Q: An arginine on one of the target's strands sits against aspartate and tyrosine side chains of a helical minibinder. It belongs to a transposase family protein from Bacillaceae.

The target sequence is MFSVSLDLPEFEVVKQVFLEDCNLLHVEKNTTEERCSYCGFFTSHVHDWRTRKVRDLSVLGKPLFLFVKVYRYRCHNCNEVFSQTFESISPNKHQTNRYREYLYEMCIGSTIQEVSRKEKIPYTTVERIFYSVAKQKEKEHLETLESVLENHE

The starting binder is DDEDEENIVEDLVEYAKQVKNAERFLDYAEGEIKEAYKNHGGDKEFIKKLKKEVEKIYKKYFN

Structure prediction before any mutation:
């Protein structure tokens, strides 16, 4: 028997669909409560849920799509409804963080146009991801520089 | 952010198709707008664009 680990430990795979052109994994975060993004209290009161299709790194030469079940919770402390968050997928992104990093690296070694063609992702989408990742890396470098400078006081 | 706007709009459309219920759609849309406001540093122009998109989706699917 042969199997490949997803290597996204926050997710549990609940269903697998193997197609000729891609692989589909239905995943859920393995937790029963979430911290409210407005007040910080934990809640397990599910308000509703929906599925989000998220592109991840290819497996065995085929594109991988995660169908992520995203719960919304109701906080009993502040009465707000908030969405479940993930370490592997940033808010409002339709790709895993590691796939976004992969696209960035591919663009560095090539062009946005070539990556768009190769990955079968619209040019403008690849462009936005590339510059978004680049901007985040620049921000992180400046924060590191600031920390280094403060430590020499 | 153009990327987040496009993704949120896509998510709103998919939710509208899934639930086929105006009340549940508006509840979801309100939540998405509120979180977008928080996540985008209170960018009122971004929120204004999202509200226009919610109105378009509502009229298309629930009239």
């Amino acid at each position: 028997m042969f199997s490949v680990s997803l290597d996204l430990p926050e997710f549990e795979v609940v269903k697998q669909v193997f197609l000729e052109d891609c692989n589909l994994l239905h995943v859920e975060k393995n937790t029963t409560e979430e911290r409210c993004s407005y007040c910080g209290f934990f809640t397990s009161h599910v308000h509703d849920w929906r599925t989000r299709k998220v592109r991840d790194l290819s497996v065995l030469g085929k594109p991988l799509f995660l169908f992520v079940k995203v719960y919304r919770y109701r906080c009993h402390n502040c009465n707000e409804v908030f969405s479940q968050t993930f370490e592997s997928i940033s808010p409002n992104k339709h790709q895993t963080n590691r796939y976004r990093e992969y696209l960035y690296e591919m663009c560095i070694g090539s062009t946005i146009q070539e990556v768009s063609r190769k990955e079968k992702i619209p040019y403008t989408t690849v462009e936005r991801i590339f510059y978004s990742v680049a901007k985040q890396k620049e921000k992180e470098h400046l924060e590191t520089l600031e920390s280094v400078l403060e430590n020499h006081e | 952010d153009d990327e987040d706007e496009e993704n949120i709009v896509e998510d709103l459309v998919e939710y509208a198709k899934q639930v086929k219920n105006a009340e549940r759609f508006l509840d979801y849309a309100e939540g998405e707008i509120k979180e977008a406001y928080k996540n985008h540093g209170g960018d009122k122009e971004f929120i204004k664009k999202l509200k226009k998109e919610v109105e378009k989706i509502y009229k298309k699917y629930f009239n």

How are changes to this binder judged?

A: Every structure and outcome here comes from computation, with nothing measured in an assay. Each step is compared with the current lead, initially the starting binder. Replaced residues are the binder's, and the partners they contact are the target's.

Q: On the first helix, Asp4 pairs with Lys93 and rests on Asn92, while Tyr15 lies against that arginine, Arg50. On the second, Gly31 grazes Arg72. Does Asp4→Gln + Tyr15→Gln + Gly31→Tyr improve predicted binding?

A: No, predicted binding is much worse. Tyr31 reaches Arg72, Phe82 and Ser83, but both glutamines make little contact, and the binder's Glu35 loses its hydrogen bonds to Ser83. The bulky ring may crowd it out.

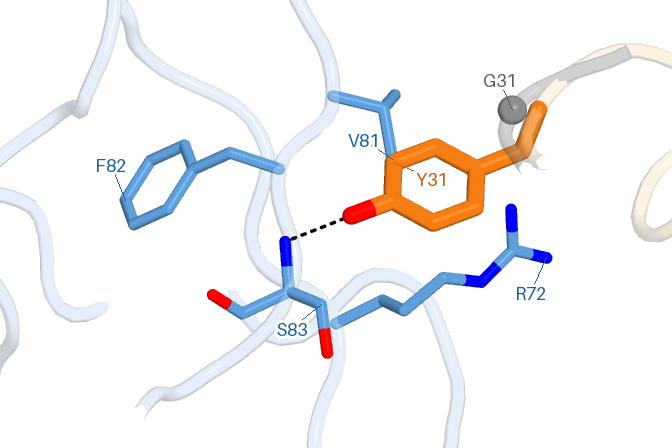
Gly31→Tyr beside target Arg72, Phe82 and Ser83, with the old side chain gray, the new one orange and target residues blue. These views use one predicted model apiece and draw its polar contacts as dashes; some don't hold up in repeat predictions, and the text doesn't count them.

Q: Near the N-terminus, Asp2 skims Arg128, Glu6 pairs with it, and Glu3 pairs with Arg100 while touching Lys93 and Arg128. Is modelled binding better after Asp2→Tyr + Glu3→Arg + Glu6→Tyr?

A: It is predicted to be far worse, with no reliable placement on the target. Removing these acids and adding a positive charge probably suits such a basic patch poorly.

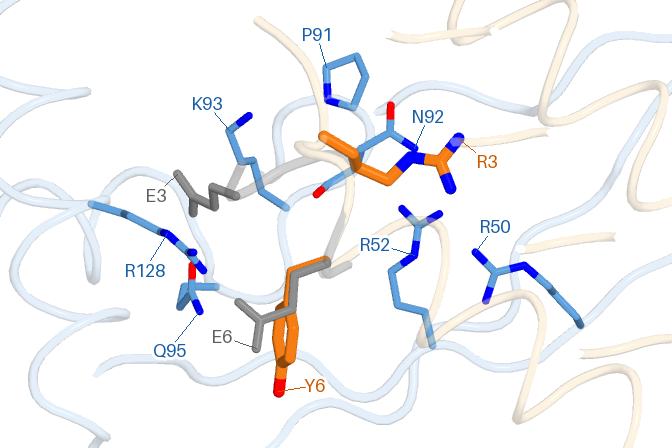
Glu3→Arg + Glu6→Tyr, overlaid on the earlier design's pose, near target Lys93 and Arg128.

Q: Glu6 pairs with Arg128. On the second helix, Asp27 hydrogen-bonds to His47 and pairs with Arg72, despite nearby Asp48, and Lys38 contacts Ser37 and Tyr38. Is the Glu6→Gln + Asp27→His + Lys38→Asp variant predicted to bind less well than the current lead?

A: Yes, it is predicted to bind much less well. Gln6 hydrogen-bonds to Arg128 and Asp38 to the target's Tyr38, but His27 only brushes Asp48. Losing the links to His47 and Arg72 plausibly contributes.

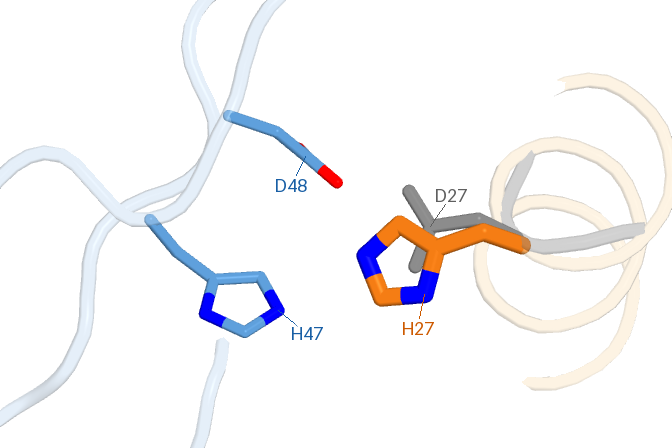
Asp27→His near target His47 and Asp48, with the old binder overlaid on the new pose.

Q: Asp4 pairs with Lys93, Glu10 lies against His94, and Glu35 hydrogen-bonds to Ser83's side chain and backbone. How does Asp4→Glu + Glu10→Arg + Glu35→Asp affect recognition?

A: Predicted recognition suffers. Arg10 keeps the His94 contact, but Glu4 drops the salt bridge and Asp35 bonds to the target's Tyr38 instead. Aspartate may be too short to reach Ser83.

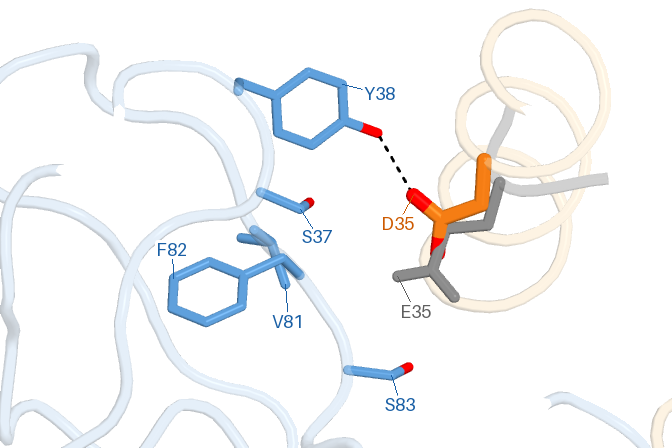
Glu35→Asp among target Tyr38, Phe82 and Ser83.

Q: Tyr15 rests on Arg50, Asp27 links His47 and Arg72, and Lys38 bonds to Ser37's backbone. Does Tyr15→Glu + Asp27→Gln + Lys38→Gln improve predicted binding?

A: No, modelled binding falls sharply. Glu15 gains a salt bridge to Arg50 and Gln38 preserves the lysine's contacts, but Gln27 finds no lasting partner. Suspicion again falls on position 27.

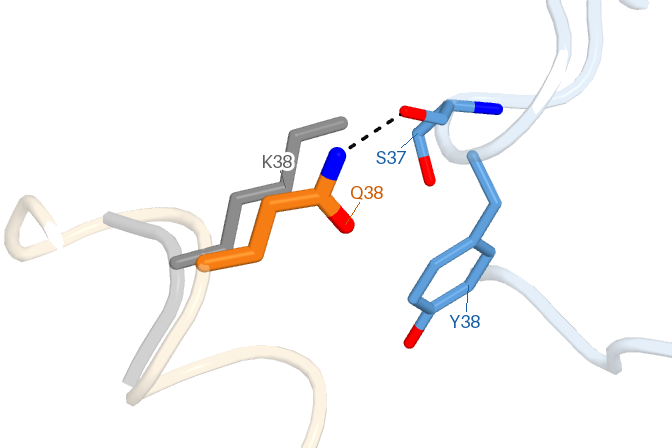
Lys38→Gln beside target Ser37 and Tyr38.

Q: Asp2 skims Arg128, Asn7 bonds to Asn92's backbone and touches His94, and Asp27 holds His47 and Arg72. Is modelled binding better after Asp2→Ile + Asn7→His + Asp27→Leu?

A: No, it is computed to be much worse. Ile2 stays peripheral, and His7 keeps the backbone bond while packing more widely. Leu27 merely grazes Arg72, and a hydrocarbon cannot replace the aspartate's polar bonds.

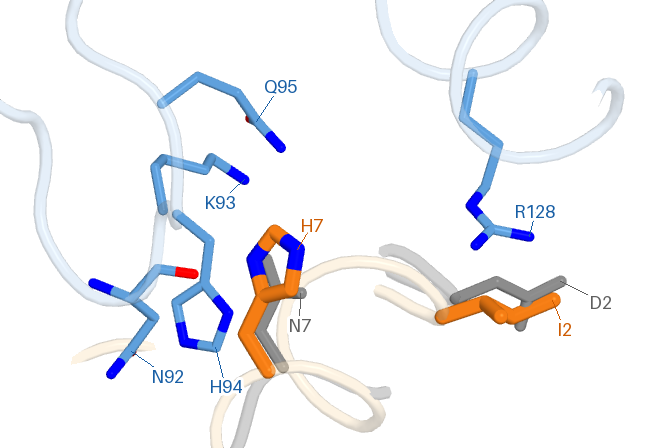
Asn7→His + Asp2→Ile, with target Asn92, Lys93, His94 and Arg128.

Q: Glu3 pairs with Arg100, Asp27 with Arg72, and Tyr28 rests on and hydrogen-bonds to Arg50. Is the Glu3→Tyr + Asp27→Glu + Tyr28→Thr variant expected to bind less well than the current lead?

A: Yes, its predicted binding is far weaker. Tyr3 hardly reaches Lys93, Glu27 keeps His47 but switches to Arg74, and Thr28 trades Arg50 for Asp48 and Arg72. These new bonds apparently fail to offset those lost.

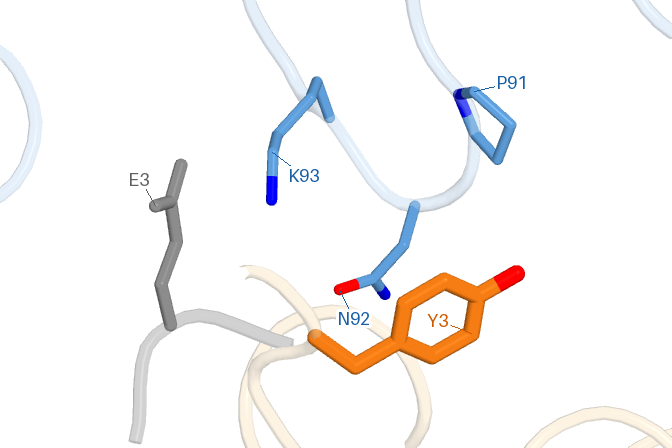
Glu3→Tyr near target Asn92 and Lys93, with the old binder overlaid on the new pose.

Q: Glu3 sits among Lys93, Arg100 and Arg128, while Asn7 and Ile8 meet Asn92. What does Glu3→Asn + Asn7→Arg + Ile8→Phe do to recognition?

A: Predicted recognition suffers badly, and no dependable pose emerges. Lost negative charge, an arginine near Lys93 and extra bulk could each contribute.

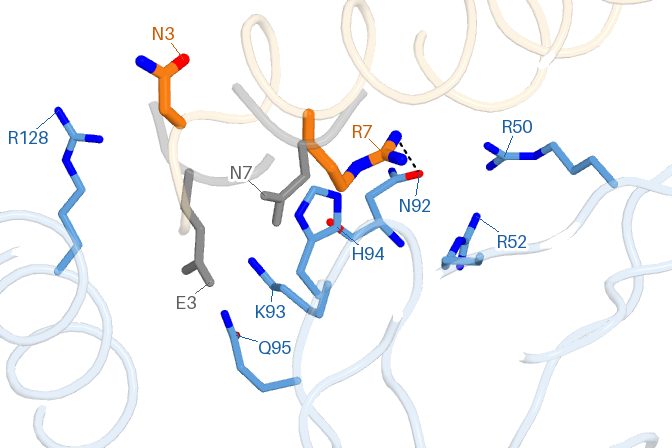
Asn7→Arg + Glu3→Asn, with target Asn92, Lys93, His94 and Arg128.

Q: Along the second helix, Tyr28 bonds to Arg50, Gly31 grazes Arg72, and Asn39 skims Pro91 and Asn92. Does Tyr28→Phe + Gly31→Thr + Asn39→Tyr improve predicted binding?

A: Yes, predicted binding improves, and this becomes the current lead. Phe28 lies against both Arg50 and Arg72, Thr31 packs and hydrogen-bonds with Arg72, and Tyr39 rests on Pro91. Aromatic rings suit arginine and proline surfaces, though no single replacement can take the credit.

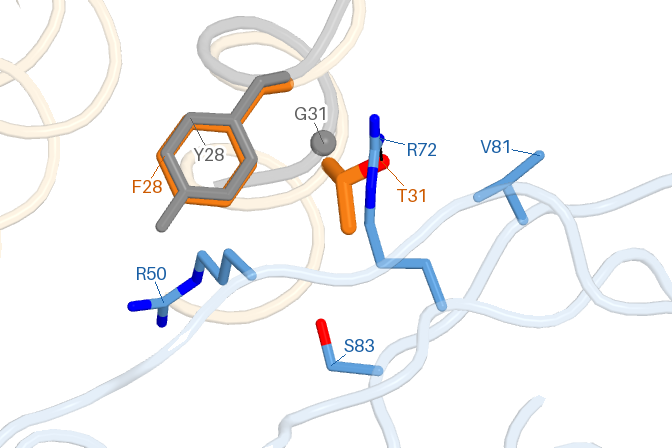
Tyr28→Phe + Gly31→Thr beside target Arg50 and Arg72.

Q: On that design's first helix, Asp4 pairs with Lys93, Glu6 with Arg128, and Gln18 has no regular partner. Is modelled binding better after Asp4→Ser + Glu6→Val + Gln18→Glu?

A: Better, yes, by prediction, so these carry forward into the current lead too. Ser4 hydrogen-bonds to Lys93, Val6 only brushes Arg128, and Glu18 stays free. Both old salt bridges go, but the binder's Glu3 gains Lys93 and Ser132, and its Glu32 gains Asn92, which may compensate.

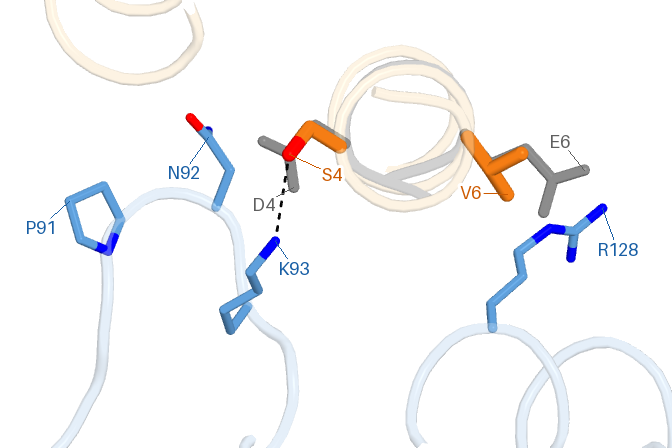
Asp4→Ser + Glu6→Val near target Lys93 and Arg128.

Q: Asn7 bonds to Asn92's backbone, Phe28 spans Arg50 and Arg72, and Glu32 bonds to Asn92. Would one anticipate a drop in computed binding from Asn7→Gln + Phe28→Tyr + Glu32→Ala?

A: Yes, a large loss is predicted. Tyr28 keeps both arginines and adds a hydrogen bond, but Gln7 shifts to His94's backbone and Ala32 loses contact. Releasing Asn92 from both helices is a plausible cause.

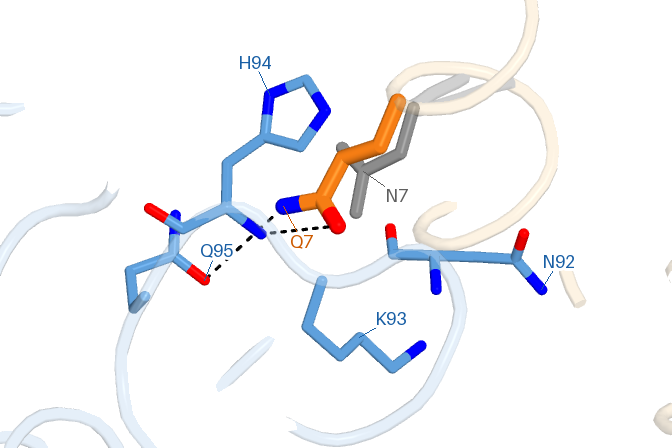
Asn7→Gln along target Asn92, Lys93 and His94.

Q: Asn7 meets Asn92 and His94, Phe28 covers Arg50 and Arg72, and Tyr39 rests on Pro91. How does Asn7→Asp + Phe28→Tyr + Tyr39→Glu affect recognition?

A: Modelled recognition suffers greatly. Tyr28 again bonds to Arg50, but Glu39 scarcely touches Pro91. Asp7 gives up its backbone bond to pair with Lys93, possibly drawing that lysine from the binder's Ser4, which loses it.

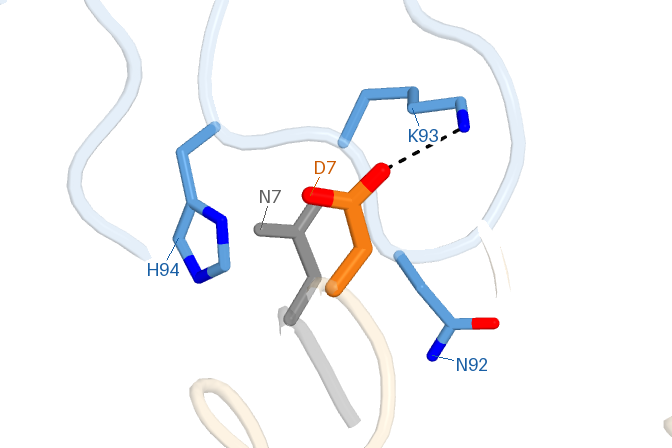
Asn7→Asp beside target Asn92, Lys93 and His94.

Q: Val6 brushes Arg128, Phe28 lies on Arg50 and Arg72, and Glu32 bonds to Asn92. Does Val6→Asp + Phe28→Asp + Glu32→His improve predicted binding?

A: No, predicted binding is far worse. Asp6 pairs with Arg128 as the binder's Asp2 lets go, Asp28 pairs with both strand arginines, and His32 turns to Arg50. Charge pairing may be a poor substitute for the ring's packing.

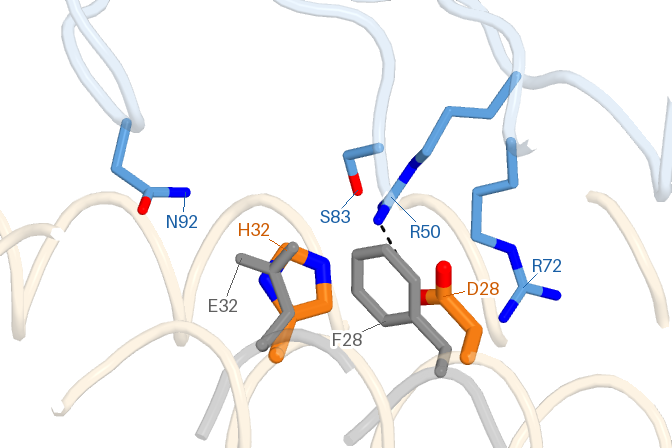
Phe28→Asp + Glu32→His, with target Arg50, Arg72 and Asn92.

Q: Asp2 pairs with Arg128, while Glu5 and the third helix's Glu55 have no steady partners. Is modelled binding better after Asp2→Glu + Glu5→Leu + Glu55→Lys?

A: No, it is predicted to be worse. Glu2 keeps the salt bridge, and Leu5 and Lys55 remain out of contact. The binder's Glu32 and His40 lose contacts with Asn92, but the replacements' own contacts don't explain the decline.

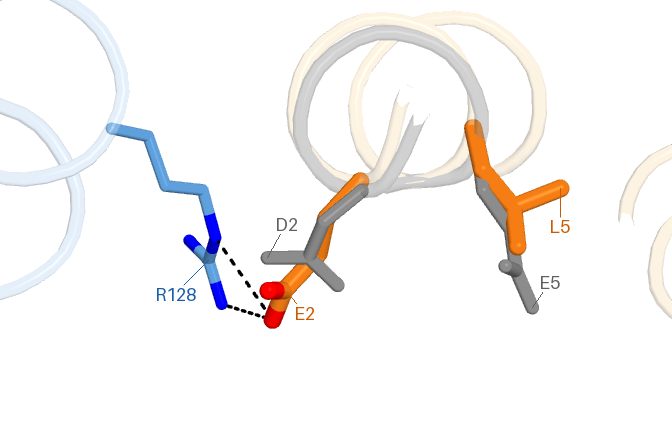
Asp2→Glu + Glu5→Leu, with target Arg128.

Q: Phe28 covers Arg50 and Arg72, Thr31 bonds to Arg72, and Lys34 pairs with Glu80. Is the Phe28→Trp + Thr31→Gln + Lys34→Leu variant predicted to bind less well than the current lead?

A: Yes, it is expected to bind much less well. Trp28 extends to Asp48, Gln31 bonds to Val81's backbone, and Leu34 forfeits the salt bridge. The binder's Asp27 also loses His47, perhaps displaced by its larger neighbours.

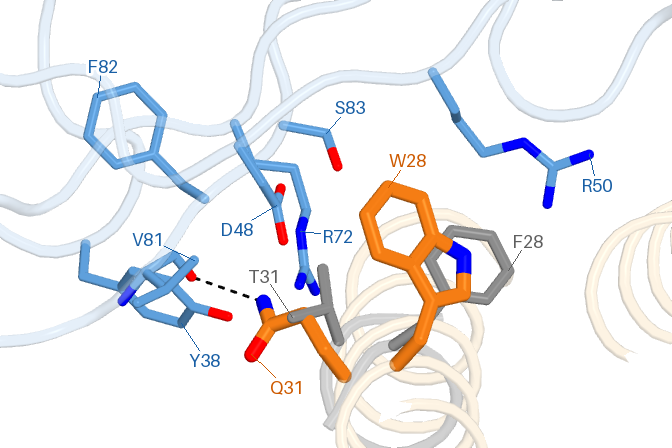
Thr31→Gln + Phe28→Trp among target Asp48, Arg50, Arg72 and Val81.

Q: Ile8 touches Asn92, Phe28 both strand arginines, and Tyr39 Pro91. What does Ile8→Val + Phe28→Leu + Tyr39→Val do to recognition?

A: Computed recognition drops steeply. Val8 and Leu28 keep their partners, but Val39 loses Pro91 and the binder's Glu32 leaves Asn92. The smaller side chains probably cover the surface less well.

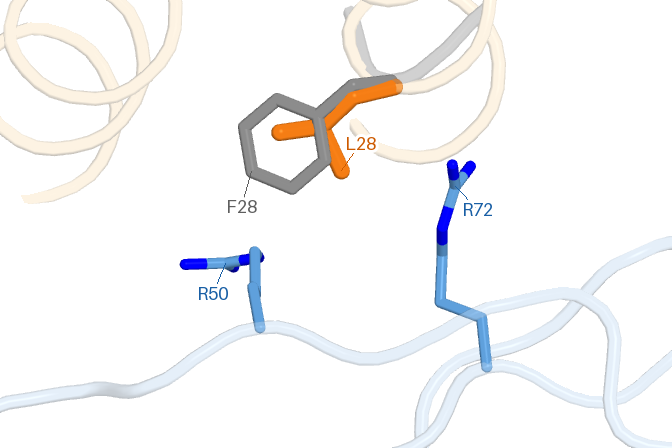
Phe28→Leu against target Arg50 and Arg72.

Q: Phe28 rests on Arg50 and Arg72, Glu32 bonds to Asn92, and Glu35 to Ser83. Does Phe28→Leu + Glu32→Ser + Glu35→Pro improve predicted binding?

A: No, predicted binding is much worse. Leu28 hardly meets the arginines, Ser32 has no partner, and Pro35 abandons Ser83. Proline may also distort the helix.

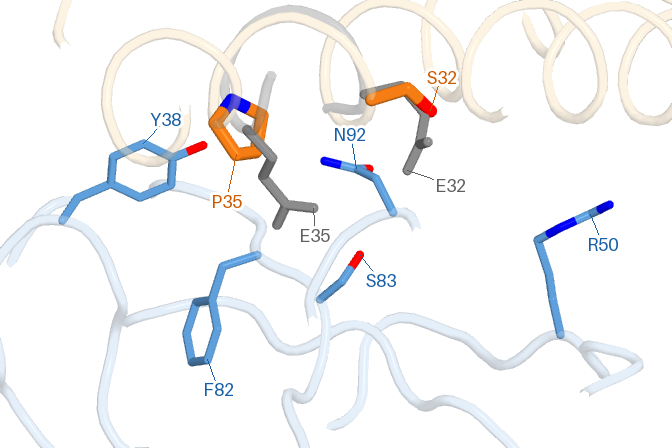
Glu35→Pro + Glu32→Ser, with target Tyr38, Ser83 and Asn92.

Q: Which design comes out best overall?

A: The current lead, carrying Asp4→Ser + Glu6→Val + Gln18→Glu + Tyr28→Phe + Gly31→Thr + Asn39→Tyr. It is predicted to bind far better than the start, with a confidently modelled interface.

Its sequence is DDESEVNIVEDLVEYAKEVKNAERFLDFAETEIKEAYKYHGGDKEFIKKLKKEVEKIYKKYFN

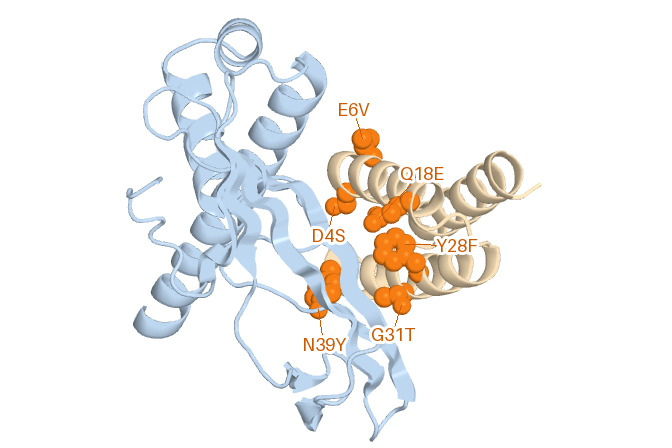
The final complex, with the target pale blue, the binder pale orange and side chains that differ from the start as orange spheres.

Q: What does this target want from a binder?

A: Replacements come in groups, so each preference is an inference. On the first helix, the predictions favor an acidic Glu3 facing Lys93 and Arg100, and the small amide of Asn7 at Asn92's backbone. The binder's Asp11 and Tyr15 support these at His94 and Arg50, while positions 4 and 6 can do without charge.

On the second helix, they favor the short acid Asp27 between His47 and Arg72, a phenylalanine at 28 across Arg50 and Arg72, and a compact, polar Thr31. Further along, they favor Glu32 reaching Asn92, Lys34 opposite Glu80, the long acid Glu35 at Ser83, and an aromatic Tyr39 on Pro91.

They disfavor arginine at positions 3 and 7, bulk at 31, shortening Glu35, and trading the rings at 28 and 39 for smaller or charged groups, even where that creates new salt bridges.